# Reshaping an antibody against a DUF3263 protein

The starting design is an antibody Fv directed at a DUF3263 domain-containing protein from Actinomycetes.

Target sequence: MLSAQDRAALDLEARFWHFAGTKEMAIRRELGESPIRHYQRVVRLLGDPEAIAYAPMTCARLRAVLERRQRRVA

Starting design: VH: DVQLQESGPSLVKPSQTLSLTCSVTGDSVTSDYWSWIRKFPGNRLEYMGYVDSNGNTVYNPSLKSRISITRDTSKNQYYLDLNSVTTEDTATYYCANDDGEYWGQGTLVTVSA VL: DIVLTQSPATLSVTPGNSVSLSCRASQSVIFLFHWYQQKSHESPRLLIKAVSTRVSGIPSRFSGSGSGTDFTLSINSVETEDFGMYFCQQLFTDIGTFGGGTKLEIK

Folding the sequences together gives this model.
């Protein structure tokens, strides 16, 4: 079962964020987490079947972003 | 404008408790994760642990029974207690937000008889 | 635990030349990875967060790249103010470990 904090993190990621600074402020204010700990949680959740079932499109988008970051090195 | 400042003794005797305060201005101690990091002679950095926005803590296993990180939300401060110190605990101690964006100036603590 | 191995330990460079500093992780840290500069008698200064994102106020001659286990900090046209220690940090685990550092010194 996903925790309330896990669900809140996925819900925040489901929103559109135009600027990283605004997103990081929302992470601190709404989730009570440092941005790096939030991203640590998100990375863990992308491997969790319950998280994928909860927010399948958000998880798919985030996995695609992570895969692009891993391929960006020339 | 976030600023962090360490305070506490610069000399501690072996077997005593090392106690440091980090004063945070420009942000709430409840709005972030806050860390203690130390730098040993020879430029080795060690991440000691953090306190989260709810007051929960995570500690480096190498320090687990000796370390305590606490906070006082009314003073906007967080603290390091390291019990039973030895000369091997001589280091410069830093407080920082966990993302590493803001660091205190560092305080050298010498453990010596 | 995740071990970060920085190489070389010391890098001597003439100002105006470009350098690359390496940090290798013992297992993948995805993008949860930072670079710091620390000059003598100063606190660490965050240069690059999340592999490649330059922190506000950091000169554009600094750039980060890499993924998974292999990470590079590049400094184009080194200036005299750039000499000092450079550390990498992973934040994939709760206890965010640091590399052993690279000393950048004048040749």
């Amino acid at each position: 079962m996903l925790s309330a904090q896990d669900r809140a993190a996925l819900d925040l990621e489901a929103r559109f964020w135009h600027f990283a600074g605004t997103k990081e402020m929302a992470i601190r204010r709404e989730l009570g987490e440092s941005p790096i700990r939030h991203y640590q949680r998100v990375v863990r959740l992308l491997g969790d079947p319950e998280a994928i079932a909860y927010a399948p499109m958000t998880c798919a988008r985030l996995r695609a972003v992570l895969e692009r970051r891993q391929r960006r090195v020339a | 404008d976030v600023q962090l400042q360490e305070s506490g003794p610069s000399l501690v005797k072996p077997s005593q408790t090392l106690s440091l305060t980090c004063s945070v201005t420009g942000d709430s101690v409840t709005s972030d994760y806050w860390s203690w990091i130390r730098k040993f002679p020879g430029n080795r950095l060690e991440y000691m642990g953090y306190v989260d926005s709810n007051g929960n803590t995570v500690y480096n296993p190498s320090l687990k029974s000796r370390i305590s990180i606490t906070r006082d939300t009314s003073k906007n401060q967080y603290y390091l207690d390291l019990n039973s110190v030895t000369t091997e605990d001589t280091a410069t101690y830093y407080c920082a937000n966990d993302d590493g964006e803001y660091w205190g100036q560092g305080t050298l603590v010498t453990v010596s008889a | 635990d995740i071990v970060l191995t920085q190489s070389p330990a010391t890098l001597s460079v003439t100002p105006g030349n470009s350098v690359s500093l390496s940090c290798r992780a013992s297992q993948s840290v995805i993008f949860l990875f930072h670079w710091y500069q620390q000059k003598s008698h100063e606190s660490p200064r965050l240069l690059i967060k999340a592999v490649s994102t330059r922190v506000s106020g950091i000169p554009s001659r600094f750039s980060g790249s890499g993924s998974g286990t292999d990470f590079t900090l590049s400094i184009n046209s080194v200036e005299t103010e750039d000499f000092g220690m450079y550390f990498c940090q992973q934040l994939f685990t709760d206890i965010g470990t640091f590399g052993g550092g690279t000393k950048l010194e004048i040749k």

Antibody residues carry H: (heavy) or L: (light), target residues have no prefix, and numbering is sequential along each chain. Every structure and outcome here is a computed prediction, with nothing measured in a lab.

The heavy chain supplies much of the charge pairing: H:D32, H:D99 and H:E101 form salt bridges with R28, while H:D98 joins L:D94 at R37. The light chain rests against I36, Y39, V43 and L66, and its CDR-L3 backbone hydrogen-bonds to Q40. Each trial is compared with the reference, the best design so far.

## Trial 1: H:Y33D

In CDR-H1, H:Y33 hydrogen-bonds to E33 and lies against S34 and R37. What does aspartate do here?

Result: The replacement is predicted to be tolerated, and the reference stays. The pose shifts as H:D33 bonds with S34 and R37, perhaps offsetting the lost ring contacts.

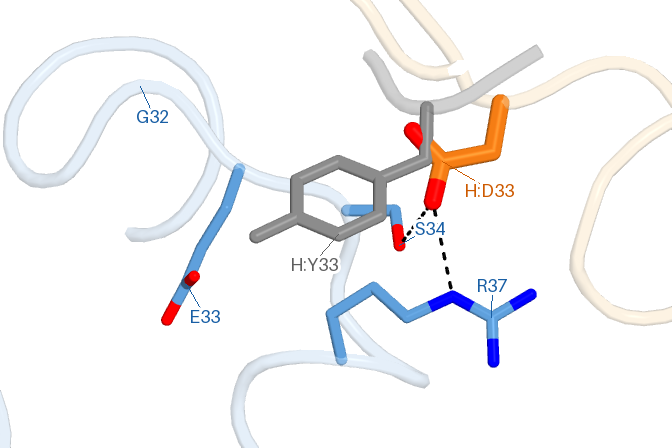
H:Y33D near G32, E33, S34 and R37, with the old side chain gray, the new one orange and target residues blue. In every panel, a dashed line is a polar contact in that particular model; a bond that most other predictions lack is treated as absent in the text.

## Trial 2: H:D98W

H:D98, in CDR-H3, pairs with R37. What if it becomes tryptophan?

Result: The modelled interface deteriorates sharply. No reliable pose emerges, plausibly because a bulky neutral ring cannot replace the salt bridge.

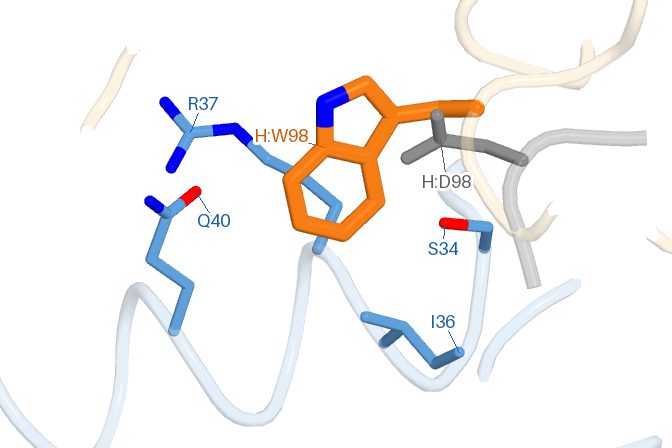
H:D98W near S34, I36, R37 and Q40.

## Trial 3: H:D98E/L:I30H

What if the acid facing R37 lengthens, while CDR-L1's L:I30, which touches L66, becomes histidine?

Result: A much weaker binder is expected, with its placement uncertain. Keeping the charge is not enough here, though either replacement could be responsible.

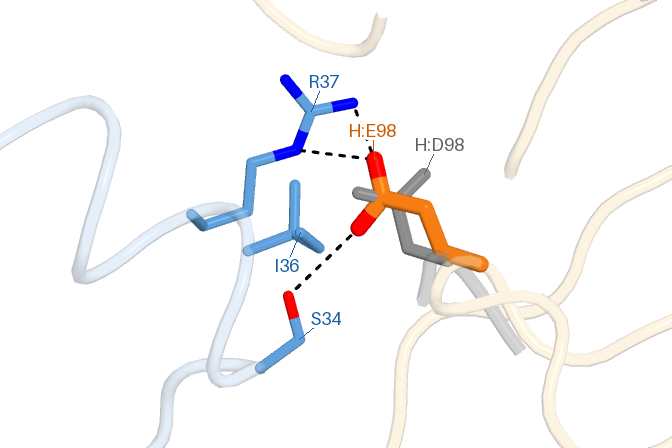
H:D98E near S34, I36 and R37.

## Trial 4: H:N97A/H:D98Y

H:N97 grazes R28, next to the bridge between H:D98 and R37. How do alanine and tyrosine fare?

Result: The pair is predicted to be highly damaging. There is no dependable pose to inspect, but the missing acid is again a suspect.

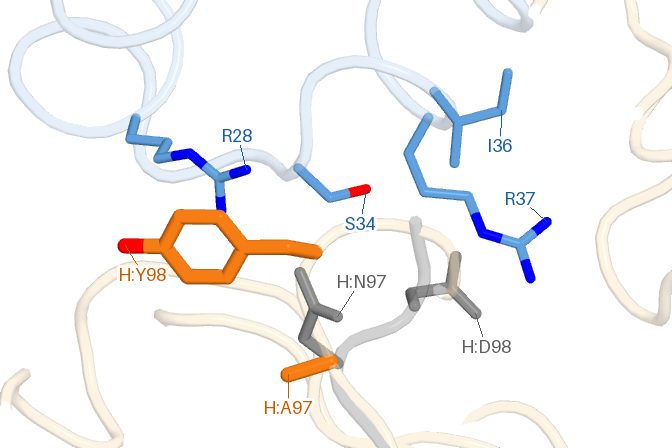
H:N97A/H:D98Y laid onto the earlier pose, with R28, S34, I36 and R37.

## Trial 5: H:D98I

What happens with isoleucine in place of the aspartate that meets R37?

Result: The modelled interface deteriorates greatly, leaving the pose unresolved. Isoleucine is much smaller than tryptophan, so lost charge seems a likelier common cause than bulk alone.

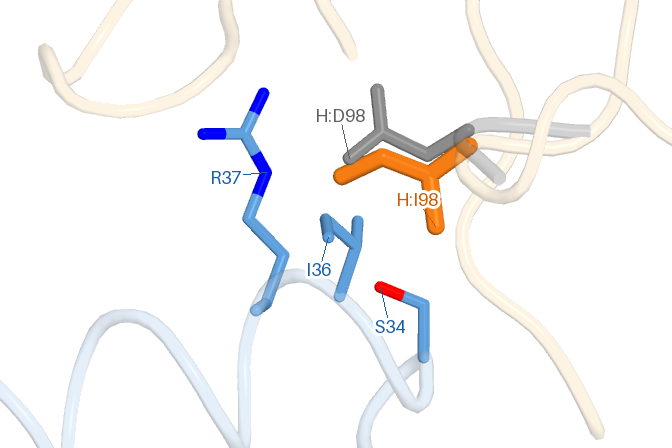
H:D98I laid onto the earlier pose, with S34, I36 and R37.

## Trial 6: H:Y33Q/H:Y50T

H:Y33 and CDR-H2's H:Y50 both lean on R37. What if smaller polar residues replace them?

Result: This variant is expected to be a weaker binder. Its placement is unclear, though removing both rings may leave R37 less well enclosed.

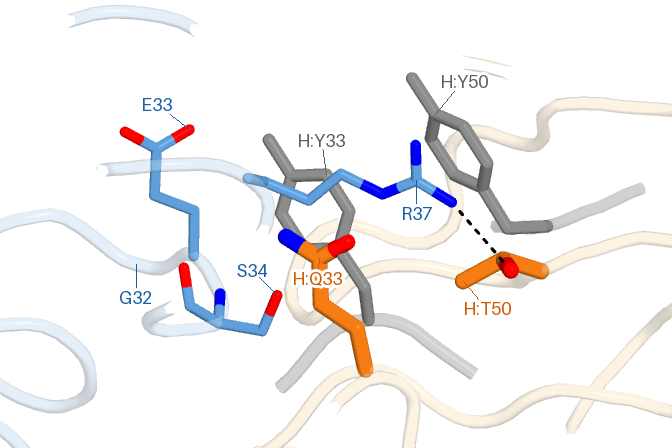
H:Y33Q/H:Y50T near G32, E33, S34 and R37.

## Trial 7: H:Y33D/L:L91G

L:L91, in CDR-L3, touches I36 and bonds to Q40 through its backbone. How does glycine there combine with aspartate replacing the tyrosine beside E33?

Result: The combination is predicted to be severely damaging, with no trustworthy pose. Since H:Y33D alone is tolerated, suspicion falls on the added glycine, which removes a side chain and may loosen the loop.

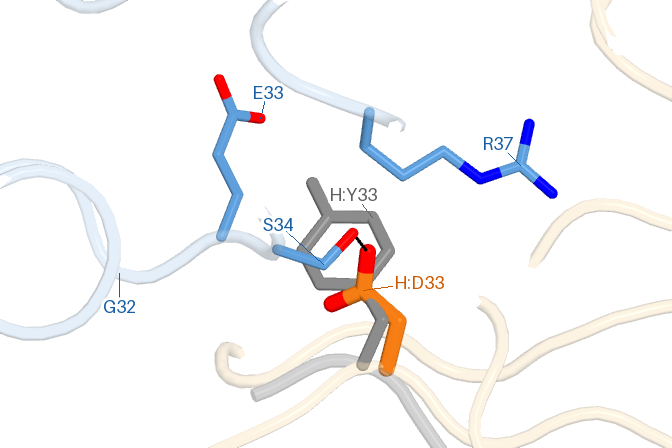
H:Y33D near G32, E33, S34 and R37.

## Trial 8: L:I30Y

L:I30 rests against L66. What does tyrosine change?

Result: The modelled interface improves, and this becomes the reference. L:Y30 reaches both V43 and L66, probably covering this hydrophobic patch more fully. Among other shifts, L:F92 meets V43 and H:D98 gains a hydrogen bond to S34.

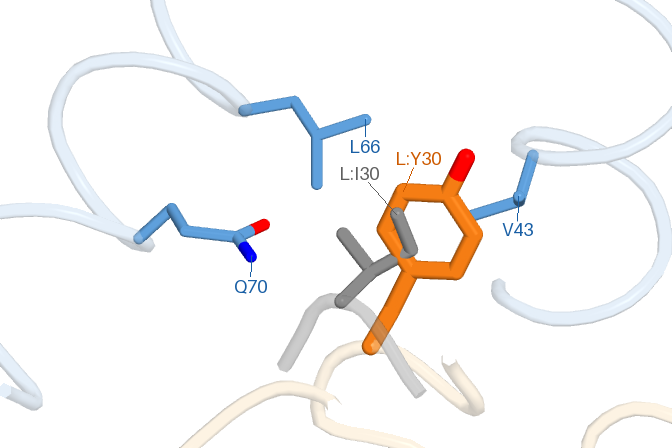
L:I30Y near V43, L66 and Q70.

## Trial 9: H:V58E/H:D99E

CDR-H2's H:V58 has no consistent target contact, while CDR-H3's H:D99 pairs with R28 and touches S34. What if both become glutamate?

Result: The pair is predicted to be advantageous and joins L:I30Y in the reference. H:E99 keeps both contacts and adds I36, whereas H:E58 finds no steady partner. The longer reach may help, but neither replacement is tested alone.

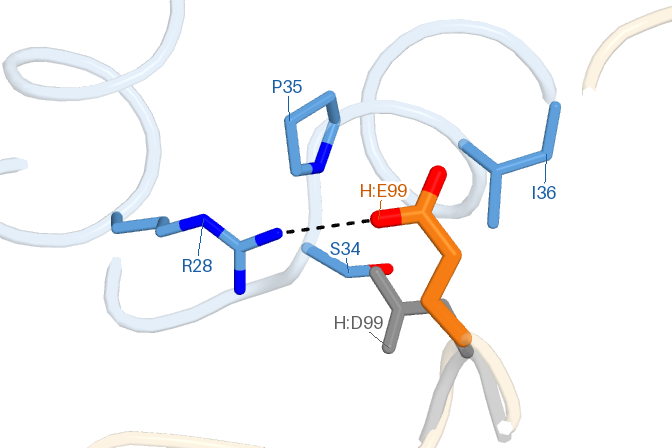
H:D99E near R28, S34, P35 and I36.

## Trial 10: H:Y33S/L:Y30L/L:L32F

H:Y33 touches E33 and R37. In CDR-L1, L:Y30 covers V43, L66 and Q70, and L:L32 sits among I36, Y39, Q40 and V43. What follows from replacing all three?

Result: A far weaker binder is expected. H:S33 only brushes the target, L:L30 misses L66, and L:F32 keeps the same partners. L:D94 also loses its salt bridge to R37, so several losses may add up.

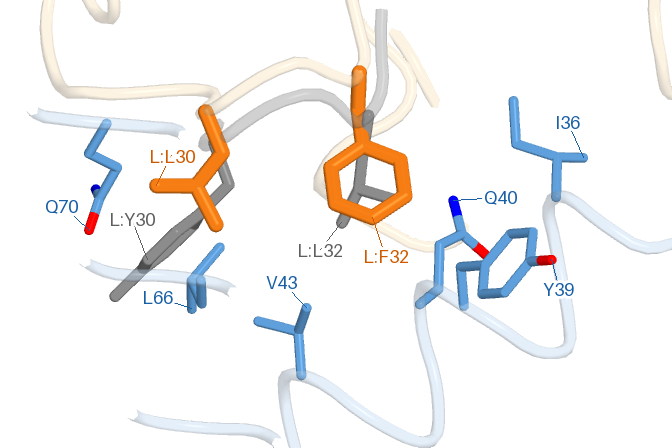
L:Y30L/L:L32F near I36, Y39, Q40, V43, L66 and Q70.

## Trial 11: L:D94I

L:D94, in CDR-L3, pairs with R37 and hydrogen-bonds to Q40. How does isoleucine compare?

Result: The modelled interface deteriorates. L:I94 retains only a backbone hydrogen bond to R37, and the bridge from H:E99 to R28 disappears. These polar losses probably go uncompensated in this setting.

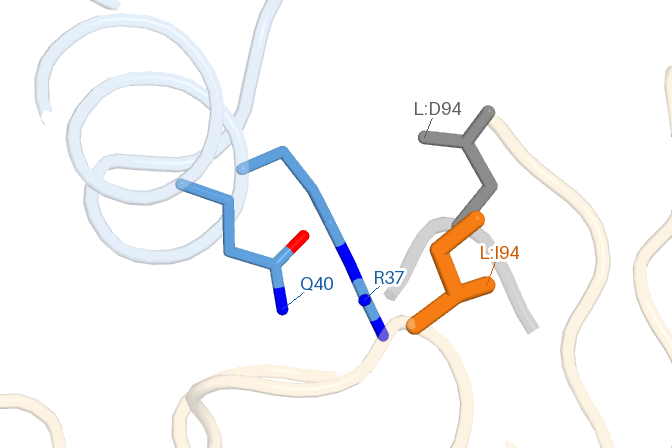
L:D94I near R37 and Q40.

## Trial 12: H:Y33D

H:Y33 still contacts E33 and R37. What does aspartate do on the current reference?

Result: This time it is predicted to be very damaging. H:D33 again bonds with S34 and R37, but H:E99 and H:E101 both lose their bridges to R28, which may explain the difference from trial 1.

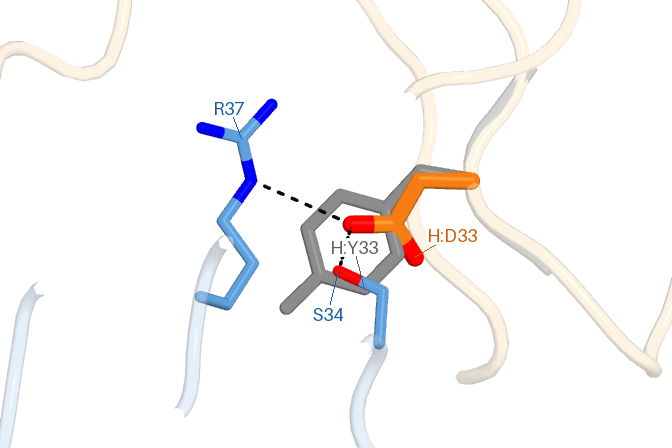
H:Y33D near S34 and R37, with the old binder laid onto the new pose.

## Trial 13: L:V29I/L:D94I

CDR-L1's L:V29 makes no lasting target contact, while L:D94 engages R37 and Q40. What if both become isoleucine?

Result: The modelled interface deteriorates steeply. L:I94 again keeps just its backbone bond, H:E99 loses its R28 bridge, and L:F92 loses its bond to Q40. L:I29 has no steady partner, so its contacts do not explain the larger drop than in trial 11.

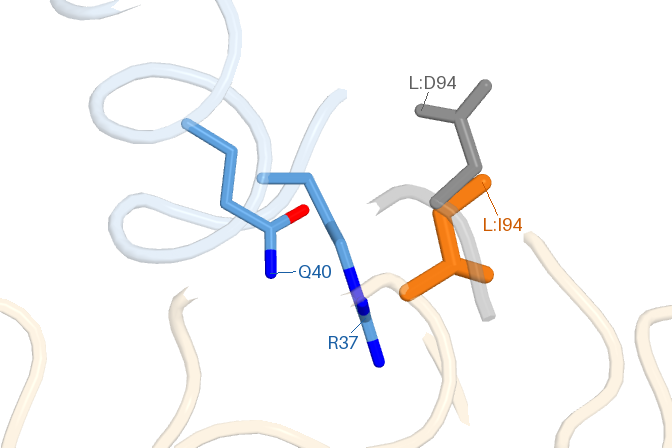
L:D94I near R37 and Q40.

## Trial 14: H:Y33F/H:D98A/H:E101S

H:Y33 bonds to E33, H:D98 to S34 and R37, and CDR-H3's H:E101 to R28. What happens without that hydroxyl and those two acids?

Result: The design is expected to be a much weaker binder, and its pose is unsettled. This fits the other H:D98 replacements, although the three effects cannot be separated.

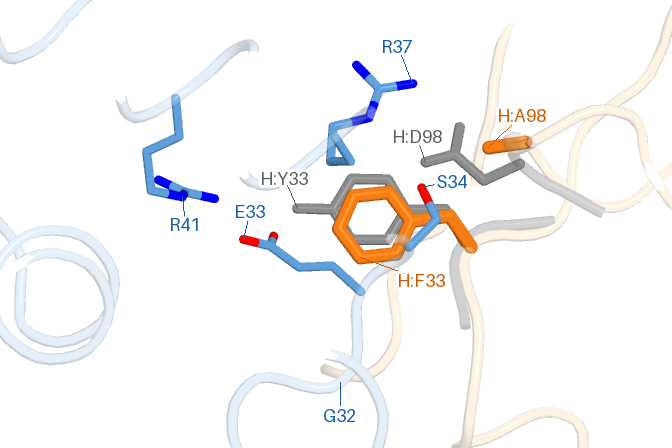
H:Y33F/H:D98A laid onto the earlier pose, with G32, E33, S34, R37 and R41.

## Trial 15: H:Y33K/H:E101D/L:D94I

H:Y33 meets E33 and R37, H:E101 pairs with R28, and L:D94 holds R37 and Q40. How do lysine, aspartate and isoleucine fare together?

Result: The modelled interface improves, and all three enter the reference. H:K33 forms a salt bridge with E33, H:D101 has no regular contact, and L:I94 keeps the backbone bond to R37. L:L91 also regains its backbone bond to Q40. The new charge pair may outweigh the losses, but no trial isolates it.

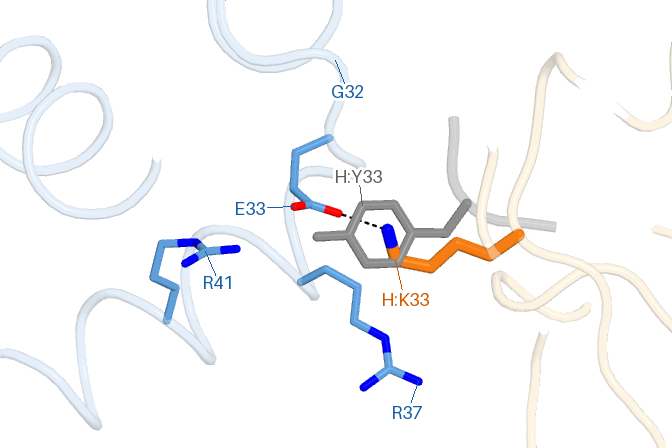
H:Y33K near G32, E33, R37 and R41.

## The final design

The best design carries H:Y33K/H:V58E/H:D99E/H:E101D/L:I30Y/L:D94I. Its interface is modelled with confidence, and it is expected to be a far stronger binder than the start.

Final sequence: VH: DVQLQESGPSLVKPSQTLSLTCSVTGDSVTSDKWSWIRKFPGNRLEYMGYVDSNGNTEYNPSLKSRISITRDTSKNQYYLDLNSVTTEDTATYYCANDEGDYWGQGTLVTVSA VL: DIVLTQSPATLSVTPGNSVSLSCRASQSVYFLFHWYQQKSHESPRLLIKAVSTRVSGIPSRFSGSGSGTDFTLSINSVETEDFGMYFCQQLFTIIGTFGGGTKLEIK

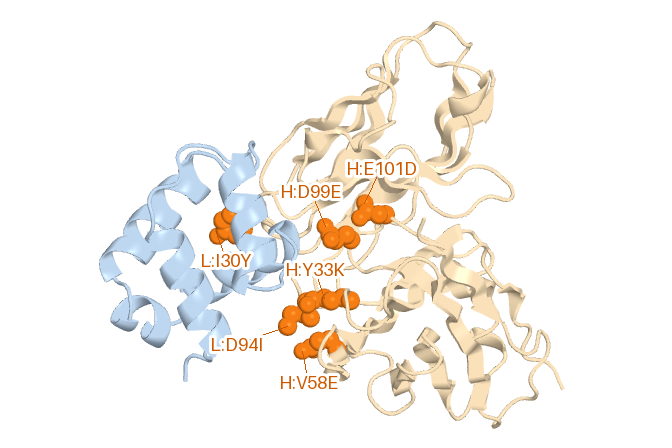
The whole final complex, with the target pale blue, the binder pale orange and side chains that differ from the start as orange spheres.

## What this target wants

The predictions favor matched charges from the heavy chain: aspartate at H:98 for R37, glutamate at H:99 for R28, and lysine at H:33 for E33. The last two are supported only in combination with other replacements.

From the light chain, they favor hydrophobic cover. Tyrosine at L:30, against V43, is the one gain shown by a lone replacement. L:F31, L:L32 and L:F92 together cover I36, Y39, V43 and L66, while the CDR-L3 backbone bonds to Q40 and R37.

The predictions argue against replacing H:D98, putting glycine at L:91, or removing both tyrosines beside R37 together. Other choices depend on context: H:Y33D ranges from tolerated to very damaging, and L:D94I is damaging alone despite its place in the final design.